Antibody variants against the TRAM domain of RlmD

A histidine on a loop of the target lies where the antibody's heavy and light chains meet, offering both a ring to pack against and groups for hydrogen bonding. The target is the TRAM domain of the 23S rRNA methyltransferase RlmD from Francisella tularensis subsp. novicida, and the binder is an antibody Fv.

Target sequence: MGRSRHHNKLKEGIFEAEITALSHDGRGIAKVDGKTTFIPFTLPGEVVKFEYTFTKAKFDEAKVVE

Starting Fv: VH: EVQLVQSGAEVKKPGSSVKVSCKASGGTSSDISASWVRQAPGQGLEWMGGISSLVDDANYAQKFQGRVTITADESTSTAYMELSSLRSEDTAVYYCARLEVGGTPRFSWGQGTLVTVSS VL: NFMLTQPHSVSESPGKTVTISCTRSSGGIEEGRVYWYQQRPGSAPTTVIYRPSGRQSGVPDRFSGSIDSSSNSASLTISGLKTEDEADYYCQSSDYEKSHMVFGGGTKLTVL

Co-folded model of the target and the binder:
Amino acid sequence: MGRSRHHNKLKEGIFEAEITALSHDGRGIAKVDGKTTFIPFTLPGEVVKFEYTFTKAKFDEAKVVE
Amino acid sequence: EVQLVQSGAEVKKPGSSVKVSCKASGGTSSDISASWVRQAPGQGLEWMGGISSLVDDANYAQKFQGRVTITADESTSTAYMELSSLRSEDTAVYYCARLEVGGTPRFSWGQGTLVTVSS
Amino acid sequence: NFMLTQPHSVSESPGKTVTISCTRSSGGIEEGRVYWYQQRPGSAPTTVIYRPSGRQSGVPDRFSGSIDSSSNSASLTISGLKTEDEADYYCQSSDYEKSHMVFGGGTKLTVL
């Protein structure tokens, strides 16, 4: 019984956060509600709008919208 | 600009382990997001793994999974890479590379650490 | 992970222009940021390009990077070639889903 649970945990909608750091692989990092979110193609100091693409135990993944 | 200083060269026997350190200085941030990249003689750059210290999350290339451990000590601004079960093909120069935080993304590279594995 | 393929070597005369390609095997080249590194013999790599067209501070204007989605590749272009440009050049991108970095095989640039 292989069922993806990511839709049950994935926050829907557009969110906004400030990027404060870069990961080892160059993604922007933001803290969103206390949880680290990796957002590719962002730089520290930017305030970006994003949507979540994936949820993991230690961190989330997102993409910039428009 | 951050400067990365690595521990000195090592000669190891097959089957042993090596732990290489990489100390950062001159940076403005306490977090350590770092990658480890090796280069065998005459070969290209090979990514081994990296750590994003803000999440204490280490990621490893599949080739090294189970043999490599990457850690960071934020209090000393030092990253570590330990490679176990060494074999002759692990002879290489091991580099640490760190993205600078707080602006223009730039990989700063350590000077490299030669690890020689010989019987 | 995808692979990044570079020519093994390229050569060109001083003052001319050379382009080094970096082709991604699966997924789109635009899905990850592309960096370019220069490595002279006996030295650690240095970063010359940190995104498709961005240039590091202190890197001459004659170095430029680009992306071509139709060929699924990135390119490093060096105009006004100088003898000090003779080095190995690596492209690098990332597989963000896996949190992995991926390096190209490297290109030896000879300035004749």
């Amino acid at each position: 019984m292989g069922r993806s649970r990511h839709h049950n945990k994935l926050k829907e909608g557009i969110f906004e956060a400030e990027i404060t750091a870069l990961s080892h692989d160059g993604r922007g990092i933001a803290k969103v509600d206390g949880k680290t979110t990796f957002i590719p193609f962002t730089l520290p100091g930017e305030v970006v709008k994003f949507e979540y693409t994936f949820t993991k135990a230690k961190f989330d993944e997102a993409k910039v919208v428009e | 600009e951050v400067q990365l200083v690595q521990s000195g060269a090592e000669v190891k026997k097959p089957g042993s382990s090596v732990k290489v350190s990489c100390k950062a200085s001159g940076g403005t941030s306490s977090d350590i997001s770092a990658s480890w990249v090796r280069q065998a003689p005459g070969q290209g750059l090979e990514w081994m793994g990296g750590i994003s210290s803000l999440v204490d999350d280490a990621n490893y290339a599949q080739k090294f999974q189970g043999r490599v451990t990457i850690t960071a000590d934020e209090s000393t601004s030092t990253a570590y890479m330990e490679l176990s079960s060494l074999r002759s093909e692990d002879t290489a120069v091991y580099y640490c590379a760190r993205l600078e935080v707080g602006g223009t993304p730039r990989f700063s590279w350590g000077q490299g650490t030669l690890v020689t594995v010989s019987s | 992970n995808f692979m990044l393929t570079q020519p093994h070597s390229v050569s060109e005369s001083p003052g001319k222009t050379v382009t080094i390609s970096c082709t991604r095997s699966s997924g789109g080249i635009e899905e990850g940021r592309v960096y370019w590194y220069q490595q002279r013999p006996g030295s650690a790599p240095t970063t010359v390009i940190y995104r498709p067209s961005g240039r590091q501070s202190g890197v001459p204007d004659r170095f430029s990077g680009s992306i071509d989605s139709s060929s699924n590749s990135a390119s490093l272009t060096i105009s006004g070639l100088k003898t000090e440009d003779e080095a190995d050049y690596y492209c690098q991108s990332s597989d963000y889903e896996k949190s992995h970095m991926v390096f190209g095989g490297g290109t030896k640039l000879t300035v004749l």

Every structure and binding outcome here is computed, not measured. Numbering runs sequentially along each chain. Binder residues are marked heavy or light, and all others, such as that histidine, His24, are the target's. Each variant is built on and compared with the template, the best design so far.

1. Heavy V55I enlarges a CDR-H2 valine that rests on Thr36. Predicted affinity decreases, so the template stays. The isoleucine also reaches Phe38, Lys58 and Phe59, but heavy Ser33 and Ser52 lose their hydrogen bonds to the backbone of Leu22 and His24. Those losses may outweigh the added packing.

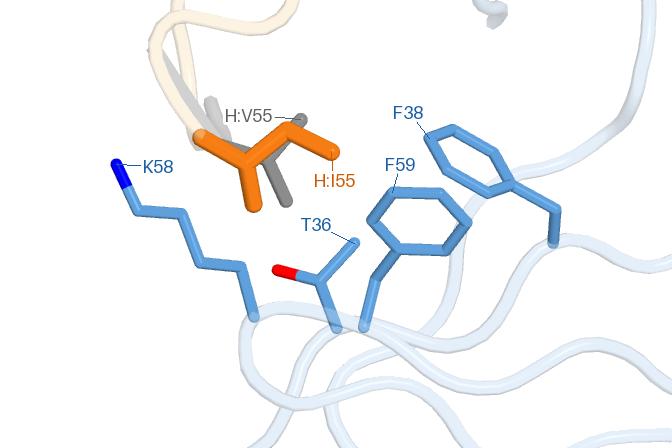
Heavy V55I, with the old side chain gray, the new one orange, and target Thr36, Phe38, Lys58 and Phe59 blue. Dashes in these pictures mark polar contacts in a single prediction; the discussion ignores those that don't recur across predictions.

2. Heavy S33A+V55I+L99Y replaces a serine that touches Ser23 and bonds to the Leu22 backbone, the valine on Thr36, and a CDR-H3 leucine against Leu22. This variant is predicted to bind better and becomes the template. The alanine keeps Ser23, the isoleucine covers Thr36, Phe38 and Phe59, and the tyrosine spans Leu22 and Gly26. Since heavy V55I alone is unfavorable, the gain probably depends on one or both of its partners.

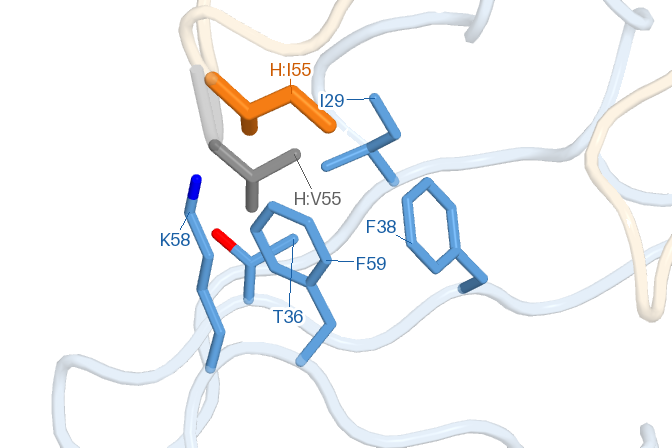
Heavy V55I among target Ile29, Thr36, Phe38, Lys58 and Phe59.

3. Heavy A33S returns serine to CDR-H1, where alanine sits against Ser23. Carrying it, the modelled complex appears less stable, and alanine stays. The serine touches Ser23 without recovering its bond to Leu22, while heavy Ser52 loses its bond to the His24 backbone. A poorly paired hydroxyl may not repay the cost of shedding water.

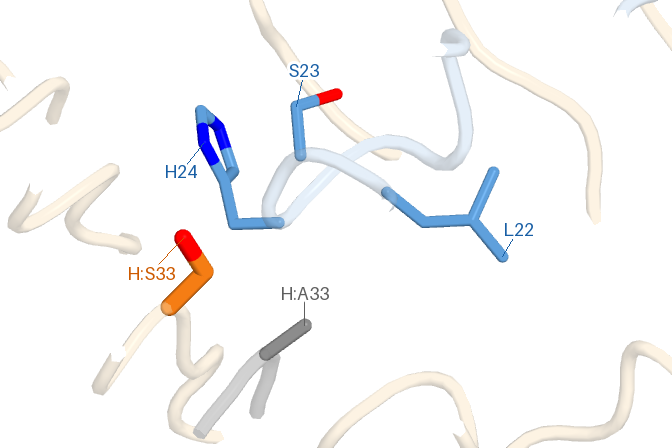
Heavy A33S beside target Leu22, Ser23 and His24.

4. Heavy D57I+P105F with light E97Q alters an aspartate on Phe59, a proline grazing Leu43, and a glutamate salt-bridged to Arg3. Predicted binding stays about level, and the template is kept. The phenylalanine lies against Leu22 and Leu43, but the isoleucine hardly reaches Phe59, and the salt bridge and two hydrogen bonds disappear. Nonpolar gains and polar losses may cancel.

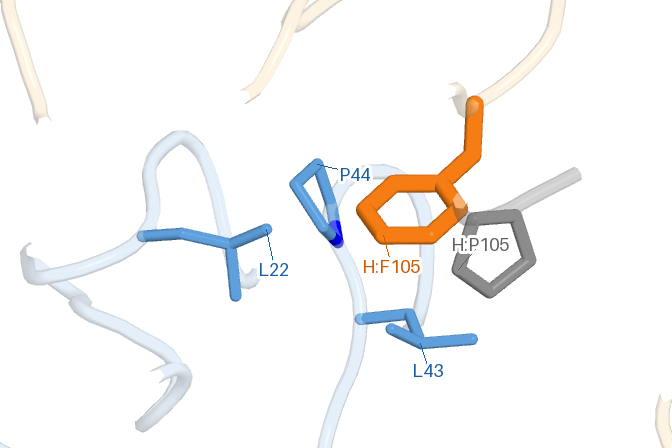
Heavy P105F with target Leu22, Leu43 and Pro44.

5. Heavy D31N+S52T changes an aspartate that skims Thr20 and Ala21 and a serine bonded to the His24 backbone. Computed binding improves, and both mutations join the template. The asparagine hydrogen-bonds to the Leu22 backbone, plausibly because its amide can donate where a carboxylate cannot. The threonine keeps the His24 bond and adds packing against Ser23. Either could account for the gain, which comes despite the loss of the salt bridge to Arg3.

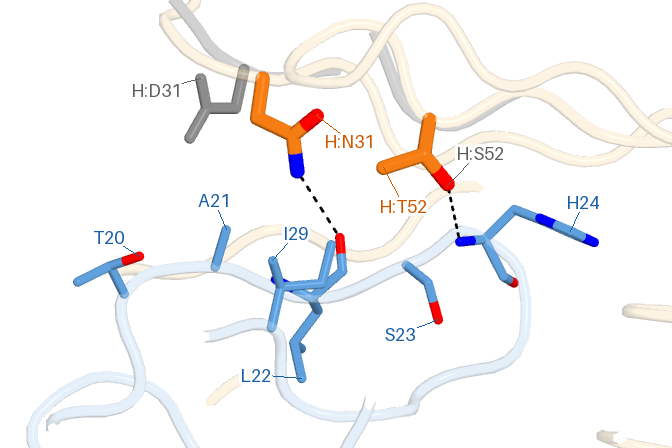
Heavy D31N+S52T with target Thr20, Ala21, Leu22, Ser23, His24 and Ile29.

6. Heavy A33N+S35Y with light S99K replaces the alanine on Ser23, a serine at the edge of His24, and a CDR-L3 serine bonded to His24 and Arg27. Predicted affinity falls sharply, and the variant is dropped. The lysine keeps the main-chain bond to His24 but puts positive charge beside Arg27. The new asparagine bonds to the Leu22 backbone as heavy Asn31 lets go, the tyrosine only brushes His24, and the binder shifts position. Charge repulsion is a plausible cause, though it is not isolated.

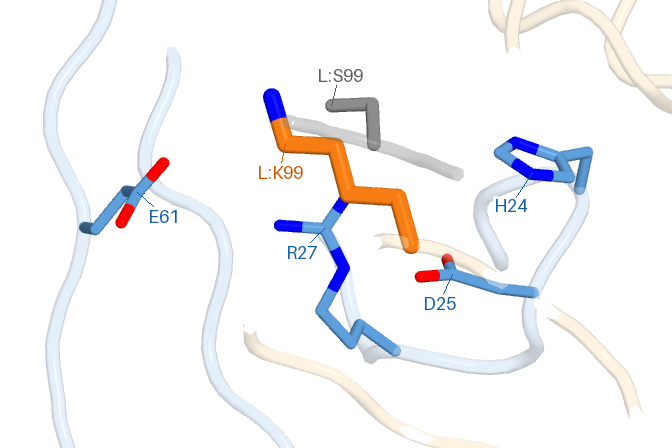
Light S99K with target His24, Asp25, Arg27 and Glu61.

7. Heavy T52I with light E97S replaces the threonine that touches Ser23 and bonds to His24, and a glutamate now just grazing Lys56. The variant is expected to bind about as well as the template, which stays. The isoleucine gives up the hydrogen bond but contacts Ser23, Ile29 and Phe38, while the serine remains peripheral. Hydrophobic packing may compensate for the missing bond.

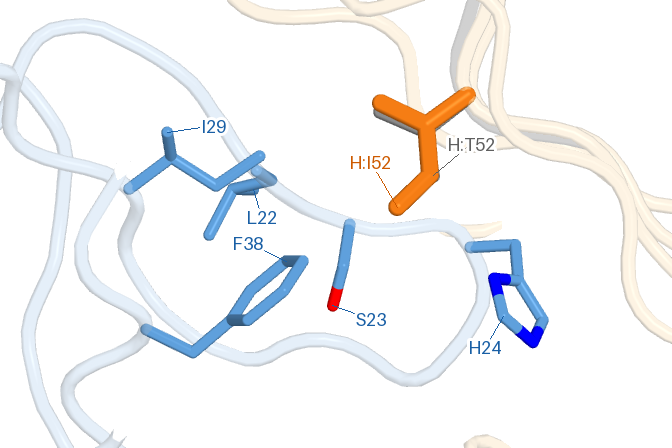
Heavy T52I with target Leu22, Ser23, His24, Ile29 and Phe38.

8. Heavy A33S again replaces the alanine on Ser23, now alongside heavy Asn31 and Thr52. The modelled complex is probably less stable, so alanine is retained. This time the serine does bond to the Leu22 backbone, while heavy Asp57 parts from Phe59. The contacts offer no clear explanation, but an extra hydrogen bond need not mean a gain.

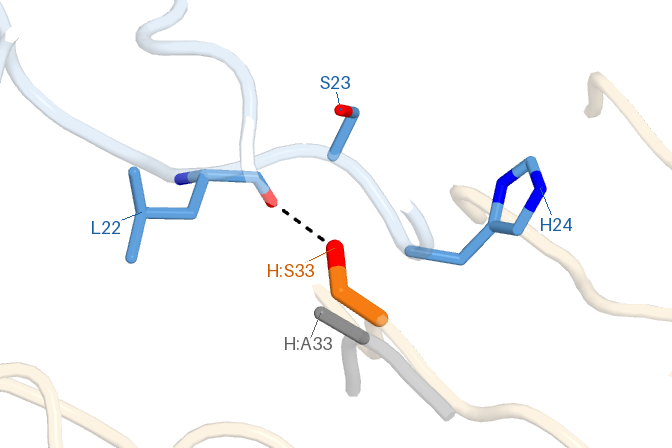
Heavy A33S next to target Leu22, Ser23 and His24.

9. Heavy S35Y with light E30W puts aromatic rings in place of residues that scarcely reach His24 and Phe41, respectively. Predicted binding holds roughly steady, and neither mutation is kept. Both rings remain at the margin of the same residues, so their bulk probably buries little extra target surface.

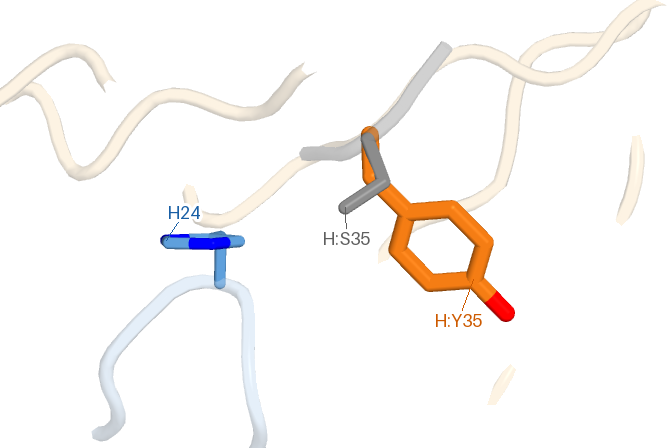
Heavy S35Y with target His24.

10. Heavy G50L with light Y96Q changes a CDR-H2 glycine bordering His24 and a CDR-L3 tyrosine that lies across Asp25, Arg27 and Pro40, its backbone bonded to Arg27. Computed binding deteriorates greatly, and the template stands. The complex cannot be modelled reliably, so there are no new contacts to read. The leucine may crowd His24, the glutamine may fail to replace the ring's broad packing, or both.

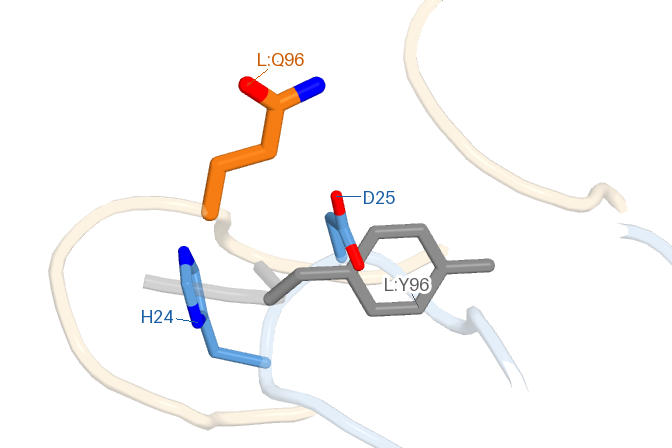
Light Y96Q with target His24 and Asp25, the template overlaid on the variant's pose.

11. Heavy A33S+Y99L with light G32M replaces the alanine on Ser23, the tyrosine on Leu22 and Gly26, and a glycine skimming Phe41. Predicted affinity roughly matches that of the template, which is kept. The serine bonds to the Leu22 backbone and touches His24, the leucine holds only Leu22, and the methionine hardly meets Phe41. Serine looks unfavorable at heavy 33 in the variants with heavy Tyr99, so the two positions may be coupled, though the light mutation clouds the comparison.

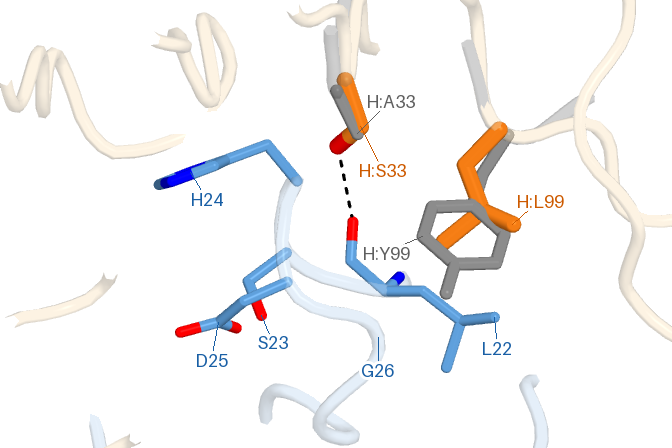
Heavy A33S+Y99L with target Leu22, Ser23, His24, Asp25 and Gly26.

12. Heavy A34T+G50Q with light G32P alters two small residues on the fringe of His24 and the glycine near Phe41. The variant is predicted to bind far worse and is set aside. No dependable binding geometry emerges. Proline could distort CDR-L1, but this is the second severe loss involving heavy Gly50, which suggests that a large side chain does not fit there.

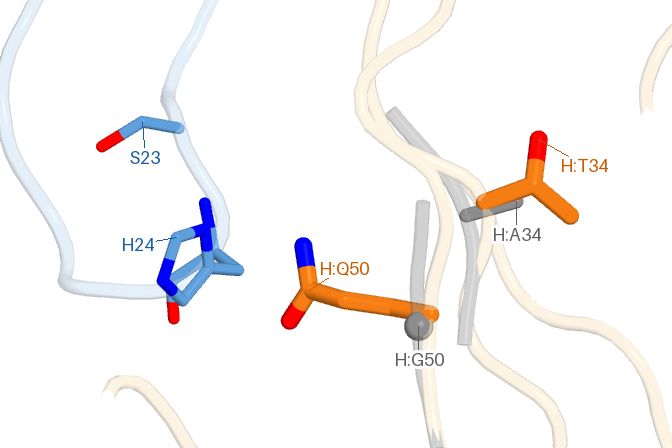
Heavy A34T+G50Q with target Ser23 and His24, the template overlaid on the variant's pose.

13. Light R33G removes a CDR-L1 arginine side chain that leans on Phe41. The modelled complex appears more stable, making this the new template. The glycine has almost no contact with Phe41, while heavy Pro105 settles against Leu43. That contact also appears in variants that do not improve, so it explains little. Removing a bulky, charged side chain may let its neighbors fit better.

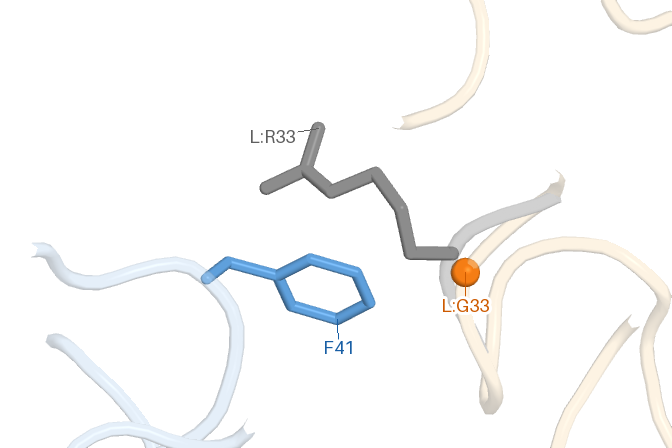
Light R33G beside target Phe41.

14. Light R51S+M101Q replaces a CDR-L2 arginine that contacts Phe41 and Leu43 and bonds to the Thr42 backbone, and a methionine against Asp25. Predicted binding goes down slightly, so the template stays. The serine only grazes Phe41, while the glutamine rests on His24 and bonds to its backbone. These new contacts may partly offset the loss of the arginine's long reach.

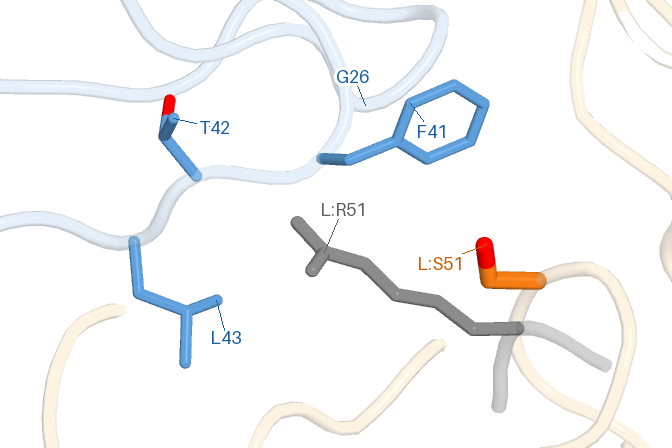
Light R51S with target Gly26, Phe41, Thr42 and Leu43.

The best design overall is variant 13, which carries heavy D31N+S33A+S52T+V55I+L99Y and light R33G. It is predicted to bind far better than the starting Fv.

Final Fv: VH: EVQLVQSGAEVKKPGSSVKVSCKASGGTSSNIAASWVRQAPGQGLEWMGGITSLIDDANYAQKFQGRVTITADESTSTAYMELSSLRSEDTAVYYCARYEVGGTPRFSWGQGTLVTVSS VL: NFMLTQPHSVSESPGKTVTISCTRSSGGIEEGGVYWYQQRPGSAPTTVIYRPSGRQSGVPDRFSGSIDSSSNSASLTISGLKTEDEADYYCQSSDYEKSHMVFGGGTKLTVL

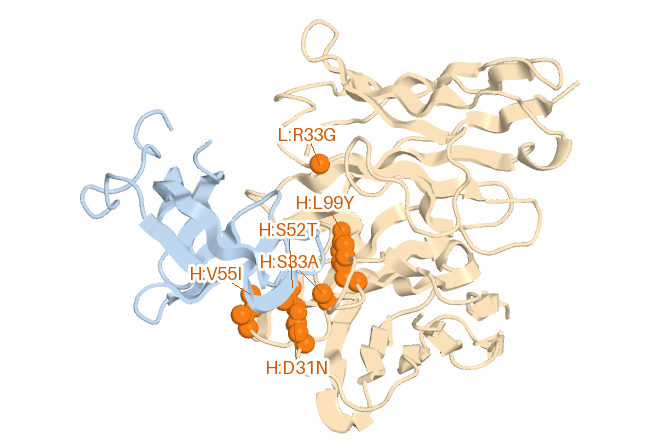
The whole final complex, with the target pale blue, the binder pale orange, and side chains that differ from the start as orange spheres.

Against this target, the predictions favor a binder that grips the stretch from Leu22 to Arg27 through hydrogen bonds and close packing. Heavy Asn31 and Thr52 supply short polar side chains for the target backbone, although isoleucine appears tolerable at heavy 52. Alanine is preferred at heavy 33 when heavy Tyr99 covers Leu22, His24 and Gly26. Light Tyr96 lays a ring over Asp25, Arg27 and Pro40, and the small, neutral light Ser99 bonds to His24 and Arg27.

On the flanks, the favored design sets hydrophobic heavy Ile55 against Thr36, Phe38 and Phe59, a choice supported only in combination. It places the long light Arg51 along Phe41 to Leu43 and has glycine rather than arginine at light 33. The predictions give no reward for bulk that scarcely reaches the target. They also caution, on the evidence of combined mutations only, against enlarging heavy Gly50, removing the ring of light Tyr96, or placing positive charge beside Arg27.